Designing a minibinder against a GatB/YqeY domain-containing protein

Our target is a GatB/YqeY domain-containing protein from a candidate division Zixibacteria bacterium.

Target sequence: MSLLERINDDLVKALKGGDKAAALTLRGLKSDFKYYQIDKKLESLTDQDVIAVMTTAAKKRRDSIEQFQTGGRADLVAKETRELEIILQYLPPPLTAEELEAAVKEAIAETGAAGPGDMGKVMKVIVPKLQGKADGKVIKDAVMRLLTAR

Starting binder: MSPDEEYRYFEESLNLLGDFIKKYGESPKSRTLMALFRAFIEEPIEEILNRFLSKLEQDTREEQ

Folding the sequences together gives this model.
């Protein structure tokens, strides 16, 4: 079962169960999928396409949460947090520490990075490769650690 | 409307909007149309009206 098929089935279940928060979130995701499909001129979406769209949607929710926290809007924080939780159910599990380390070592070798001063060029290569699989701060910390360890 | 009818209505509406955006392209107008569509599918008119009435009640109390 494709990720999009799972999302479609879950929307029907949310409507049947009266789960308004889930239905709202999944309808919003499907609107985002349609826009992405049209923008990229695709006849259909792969699981990777769907993951890319949902990764962006999750980032938007995280940014909104930070904004509402700063503004003291706990009610809106709760709403955005619930929507974020629903989106995160579909994203792949994060990389293990071992998988992350291997990816960082590969990126260091690919860029020829020699030390912490080369952080930027390593990050340029690895961040797109690991989108959706690891948080940017976690990636940055791992890159710095491995660059300082020689 | 049953859940199955609600799902089909949403699916058909989204596809029609997509066809419209394909035909006329991305523009300030097509972005506005998508925003209106998302509001329409996310909030029934009754809830929009209720939100407006609640704001009016709040404003009346603050004018004391």
């Amino acid at each position: 079962m494709s990720l999009l098929e799972r999302i479609n089935d879950d929307l029907v279940k949310a409507l049947k169960g009266g789960d308004k928060a889930a239905a709202l979130t999944l309808r919003g995701l499907k609107s985002d999928f349609k826009y992405y499909q049209i923008d990229k001129k695709l006849e259909s979406l792969t699981d990777q396409d769907v993951i890319a769209v949902m990764t962006t949607a999750a980032k938007k929710r995280r940014d909104s949460i930070e904004q509402f926290q700063t503004g003291g809007r706990a009610d809106l924080v709760a709403k955005e947090t619930r929507e974020l939780e629903i989106i995160l159910q579909y994203l792949p599990p994060p990389l293990t520490a071992e998988e992350l380390e291997a990816a960082v070592k590969e990126a260091i070798a690919e860029t020829g990075a020699a030390g912490p001063g080369d952080m930027g060029k390593v990050m340029k290569v690895i961040v797109p490769k690991l989108q959706g699989k690891a948080d940017g701060k976690v990636i940055k910390d791992a890159v710095m650690r491995l660059l300082t360890a020689r | 409307m049953s859940p199955d009818e609600e799902y089909r209505y949403f699916e058909e509406s989204l596809n029609l909007l997509g066809d419209f955006i394909k035909k006329y392209g991305e523009s300030p107008k097509s972005r506005t149309l998508m925003a209106l569509f998302r509001a329409f599918i996310e909030e029934p008119i009754e809830e929009i009206l209720n939100r407006f009435l609640s704001k009016l009640e709040q404003d009346t109390r603050e004018e004391q």

Every structure here is a prediction, and every verdict on binding is computed from those structures rather than measured.

1. We begin with E6Q, in the binder's first helix. The starting design has no reliable placement on the target, so we cannot say what Glu6 touches. The replacement is predicted neither to help nor to hurt binding. The variant has no reliable placement either, which suggests that removing this one negative charge is not enough. The starting design remains our baseline.

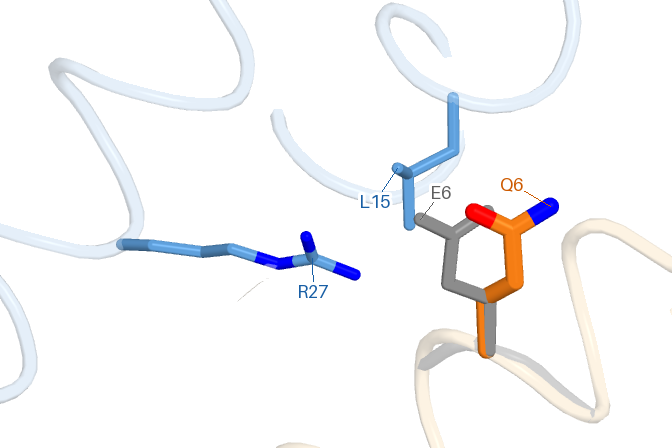
E6Q near target Leu15 and Arg27, with the old side chain in gray, the new one in orange and the target's residues in blue. Dashes in these pictures mark polar contacts in a single prediction; a bond that most other predictions lack is treated as absent in the text.

2. Now take E6Q/M34K, which adds a replacement in the second helix. Neither Glu6 nor Met34 has a known partner. With both edits in place, the binder is predicted to outbind the baseline. It settles into a definite position, with Gln6 against target Leu15 and the binder's Lys34 against target Tyr35. Lysine can lay its long stem along an aromatic ring while its charge stays in water, which may be the benefit. Adding M34K makes the difference, though we cannot tell whether it needs Gln6. We carry both forward.

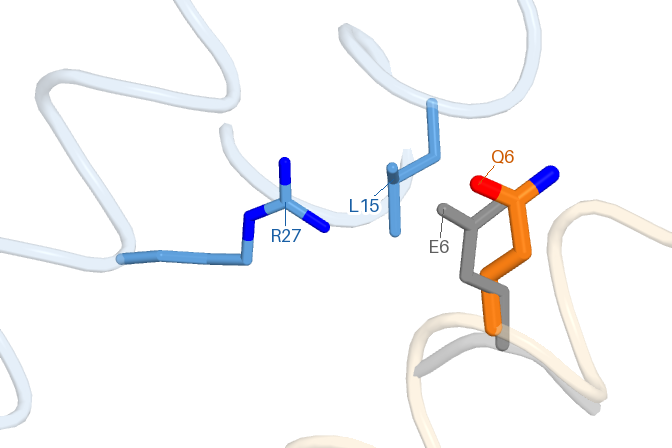
E6Q, shown with target Leu15 and Arg27.

3. Next is E11Y/I41S. In the first helix, Glu11 forms a salt bridge with target Lys30; in the second, Ile41 rests against target Leu24 and Arg27. When the pair is introduced, the modelled complex is far weaker, and its arrangement becomes uncertain. Tyrosine lacks the charge for the bridge, and serine offers little nonpolar surface. Either loss could be responsible.

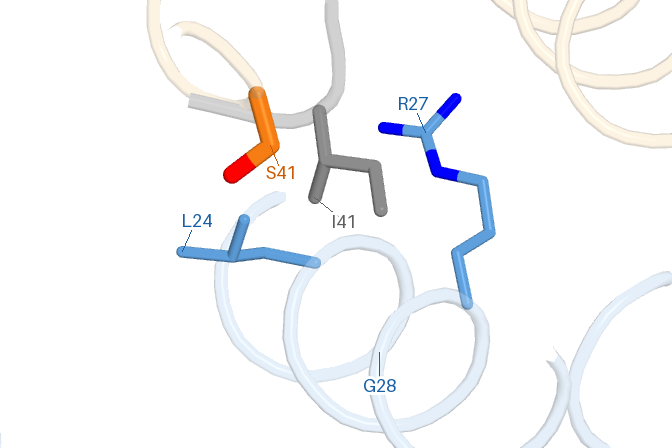
I41S with target Leu24, Arg27 and Gly28, the variant laid onto the earlier design's pose.

4. I21V takes us to the far end of the first helix, where Ile21 lies against target Tyr35 and Ile38. Evaluated for binding, this replacement is predicted to hurt. The binder no longer docks convincingly. Valine is just one carbon shorter, so the result suggests that this hydrophobic contact depends on a close fit. We keep isoleucine.

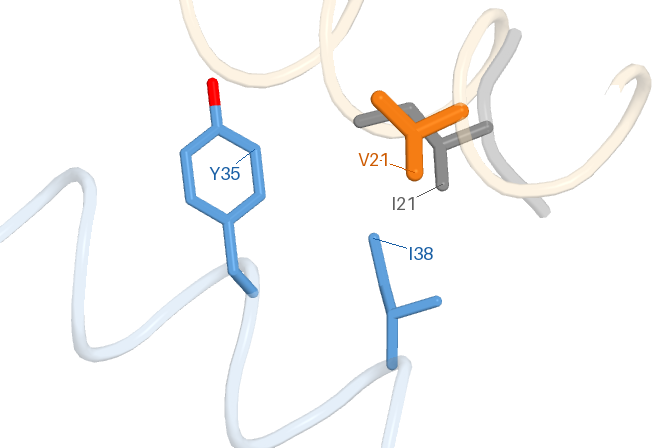
I21V beside target Tyr35 and Ile38.

5. With E42F we move to the second helix, where Glu42 leans on target Leu24. With phenylalanine in place, the binder is expected to fall far short of the baseline, and we have no trustworthy view of its contacts. A leucine neighbor might seem to invite a hydrophobic partner. But this target face is also rich in positive charge, and a flexible acid probably suits it better than a bulky ring.

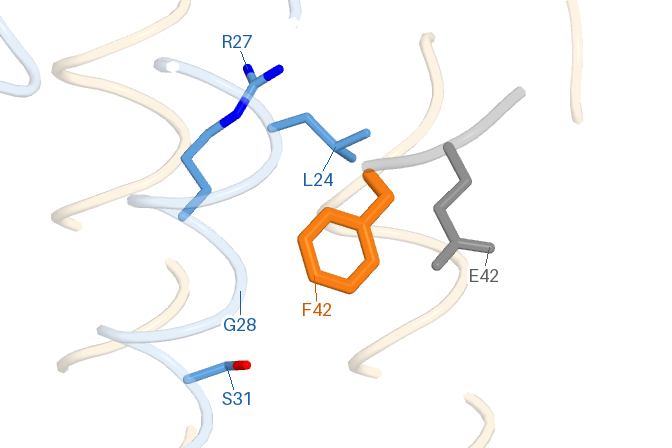
E42F with target Leu24, Arg27, Gly28 and Ser31, the variant superimposed on the earlier design's pose.

6. I21F returns to the isoleucine that touches target Tyr35 and Ile38. When it is introduced, the predicted complex is weaker. Again the binder finds no dependable position. A smaller and a larger hydrophobic residue have now both lost ground, so the site seems to care about isoleucine's particular shape.

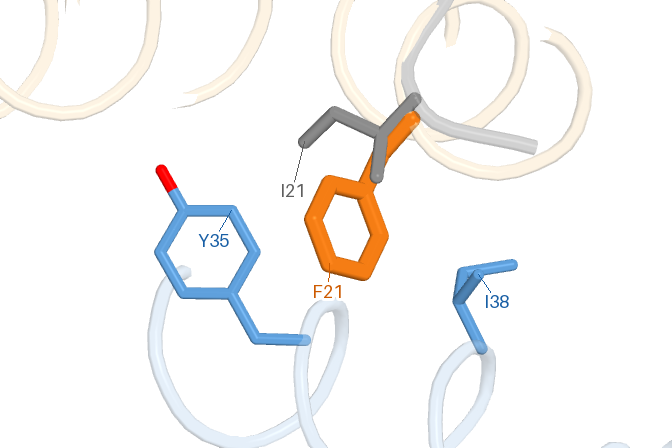
I21F beside target Tyr35 and Ile38.

7. P3L sits at the start of the first helix, where Pro3 nestles against target Leu15 and Lys16. The computed effect is to hurt binding, and the docking becomes unclear. Leucine is also nonpolar, but proline is compact, restricts the backbone and often favors the first turn of a helix. Those properties may be what this contact needs.

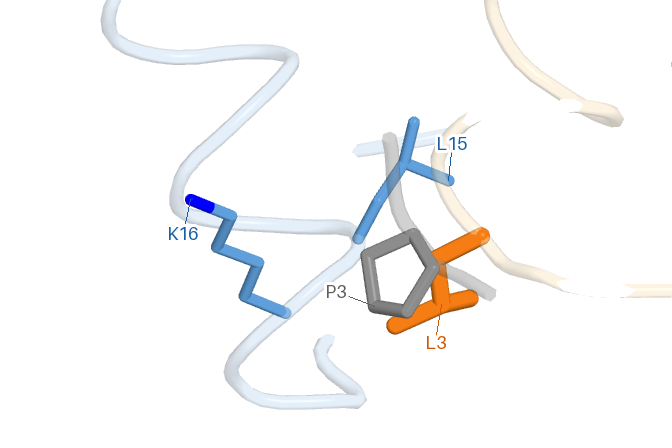
P3L next to target Leu15 and Lys16.

8. Now consider A39D, in the second helix. The binder's Ala39 has no consistent contact with the target. With aspartate in place, the design is predicted to outbind the baseline by a wide margin. Yet the new residue has no consistent partner either. Elsewhere, Ile41 loses touch with target Leu24, and the binder's Glu26 comes near the target's own Asp39, a like charge. These contacts do not explain the gain, although longer-range attraction to the target's basic residues is one possibility. This variant becomes the baseline.

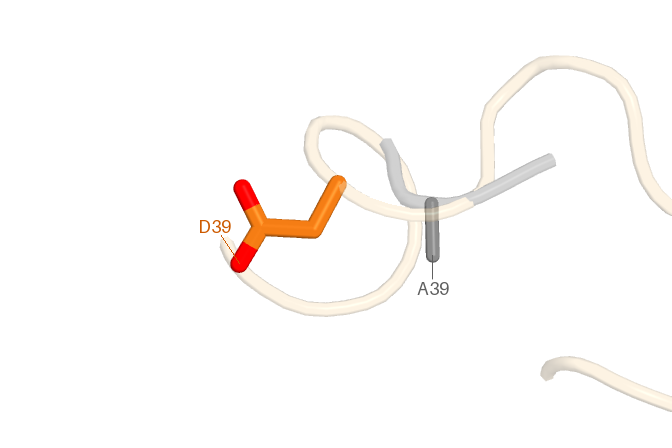
A39D, with no target residue close enough to be drawn.

9. N50Q lies in the third helix, where Asn50 makes no lasting contact with the target. When glutamine is introduced, the complex is predicted to be far weaker, and the binder's placement is in doubt. We have only lengthened an amide side chain by one carbon, and the contacts offer no explanation. Asn50 stays.

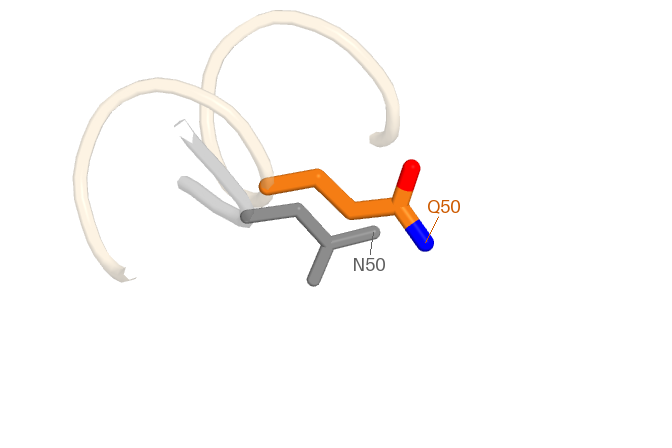
N50Q, with no target residue near enough to appear.

10. P3E revisits the proline lying against target Leu15 and Lys16. In the calculation, this replacement hurts binding severely. Glutamate could in principle pair with that lysine, but no credible complex emerges. Together with the leucine result, this points toward a need for proline's small, rigid ring, and a charge beside target Leu15 may carry a further cost.

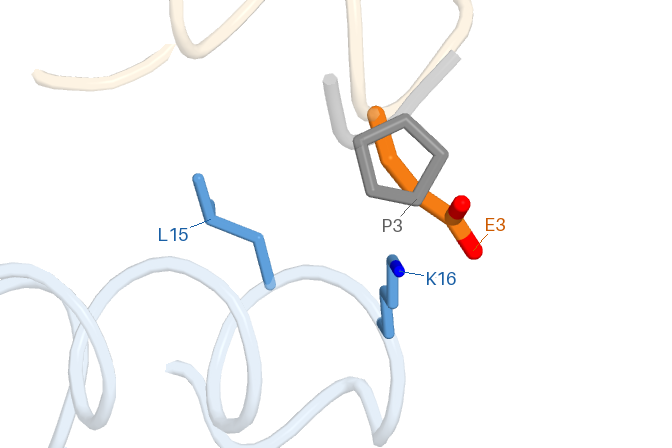
P3E next to target Leu15 and Lys16.

11. F37H changes a second-helix phenylalanine that touches target Ser31. With histidine in place, the binder is expected to far outbind the baseline. His37 itself holds no steady contact, but its neighbors gain some. Ile41 makes a backbone hydrogen bond to target Arg27 and settles against target Gly28, while Glu42 forms a salt bridge with target Lys79. The binder's Glu26 leaves its like-charge encounter with target Asp39, and Ile21 gives up target Ile38. Perhaps the smaller, more polar ring lets the second helix seat itself better. We carry His37 forward.

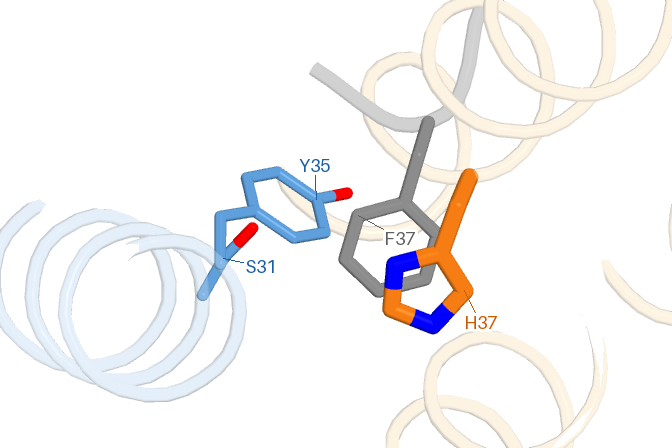
F37H with target Ser31 and Tyr35.

12. E11D/R38F alters a charged position in each of the first two helices. Glu11 makes a salt bridge with target Lys30, and Arg38 makes one with target Asp32. When both replacements are introduced, the modelled complex is far weaker. Asp11 keeps its bridge, whereas Phe38 lies against target Gly28 and cannot pair with the aspartate. The binder's Phe10 also loses target Leu11, and Glu42 loses target Lys79. The missing arginine is a natural suspect, but this variant cannot separate the two edits.

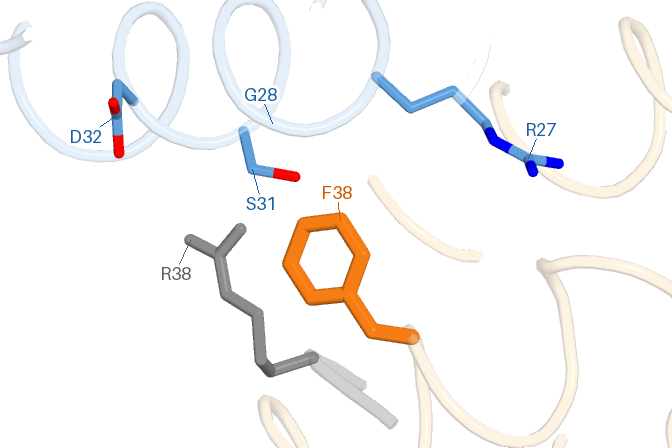
R38F among target Arg27, Gly28, Ser31 and Asp32.

13. L17Q is in the first helix, where Leu17 presses against target Tyr35. The prediction is that it hurts binding badly, leaving no well-defined docking. Binder residues Leu17, Ile21 and Lys34 all gather around that tyrosine in the baseline. A polar amide is probably a poor substitute for leucine in this cluster.

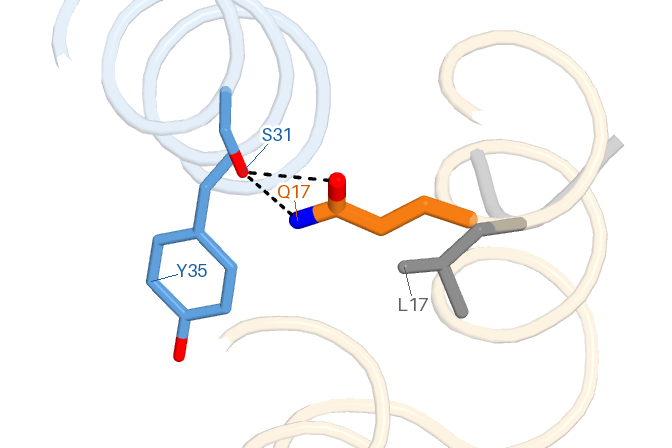
L17Q with target Ser31 and Tyr35.

14. Here is R38F on its own, replacing the arginine that pairs with target Asp32. With it in place, the binder is predicted to underperform the baseline by a long way, and its position cannot be pinned down. So this replacement is enough for a large loss without E11D. The likely reason is that it leaves the target's aspartate without its positive partner.

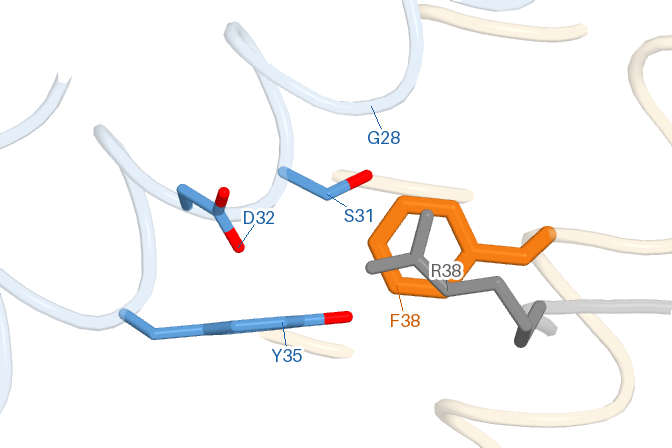
R38F among target Gly28, Ser31, Asp32 and Tyr35.

15. E11K reverses the charge of the glutamate that bridges to target Lys30. When it is introduced, the computed complex is far weaker, with no settled arrangement. An attraction has presumably become a repulsion. Of the replacements at this position, only aspartate retains the bridge, though we never see it tested alone. The baseline keeps Glu11.

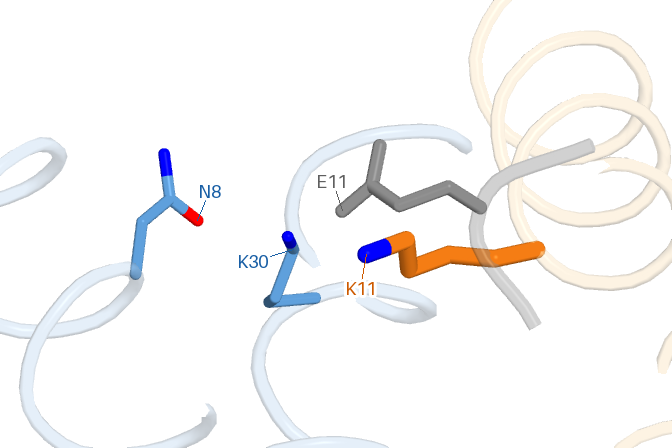
E11K with target Asn8 and Lys30, the variant overlaid on the earlier design's pose.

16. F10W enlarges a first-helix ring that fits among target Leu11, Arg27 and Lys30. Evaluated for binding, it is predicted to do serious harm. Trp10 still touches the arginine and lysine but misses the leucine. The binder's Asp4 gains a salt bridge with target Lys16, and Ile41 shifts from target Gly28 to Leu24. Meanwhile Gln6 loses target Leu15, and Glu42 loses target Lys79. The larger ring seems to displace both helices, at a cost the new contacts do not repay.

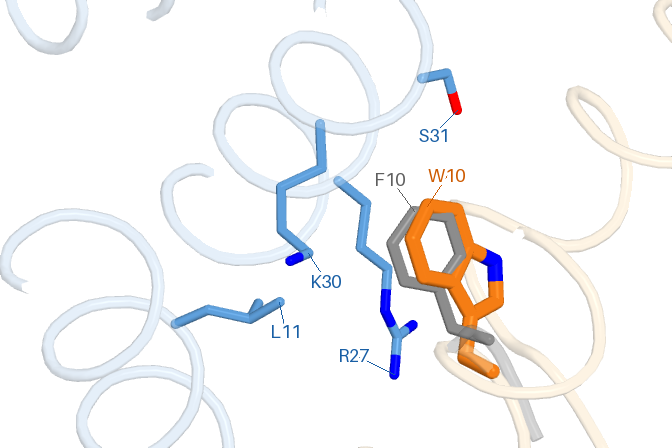
F10W among target Leu11, Arg27, Lys30 and Ser31.

The best design overall is therefore variant 11, carrying E6Q/M34K/F37H/A39D. It is predicted to bind far better than the start, with a confidently modelled interface.

Final binder: MSPDEQYRYFEESLNLLGDFIKKYGESPKSRTLKALHRDFIEEPIEEILNRFLSKLEQDTREEQ

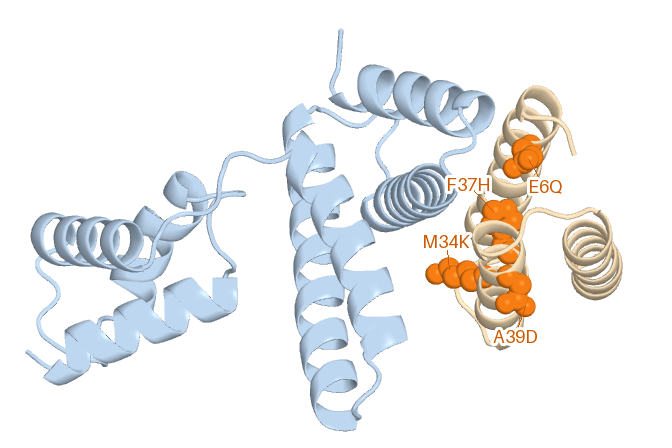
The whole final complex, with the target in pale blue, the binder in pale orange and the side chains that differ from the start as orange spheres.

So what does this target want? The predictions favor two binder helices laid across its helical face, with closely fitted nonpolar contacts. On the binder, that means proline at 3 against target Leu15 and Lys16, phenylalanine at 10 reaching target Leu11, and Leu17 and Ile21 around target Tyr35, joined by the stem of the binder's Lys34. Binder Ile41 lies against target Arg27 and Gly28. Binder Tyr7, Leu14, Asn15, Lys22 and Pro44 also make contact, but their importance is untested.

The predictions also favor matched charges: acids at binder positions 11 and 42 for target Lys30 and Lys79, and arginine at 38 for target Asp32. Histidine at binder position 37 and aspartate at 39 bring large predicted gains without steady contacts of their own. The changes to avoid, by these predictions, are breaking the charge pairs, resizing Phe10 upward or Ile21 in either direction, making Leu17 polar and replacing Pro3. And as the binder's Asn50 shows, even a conservative replacement away from the contacts can be costly in the model.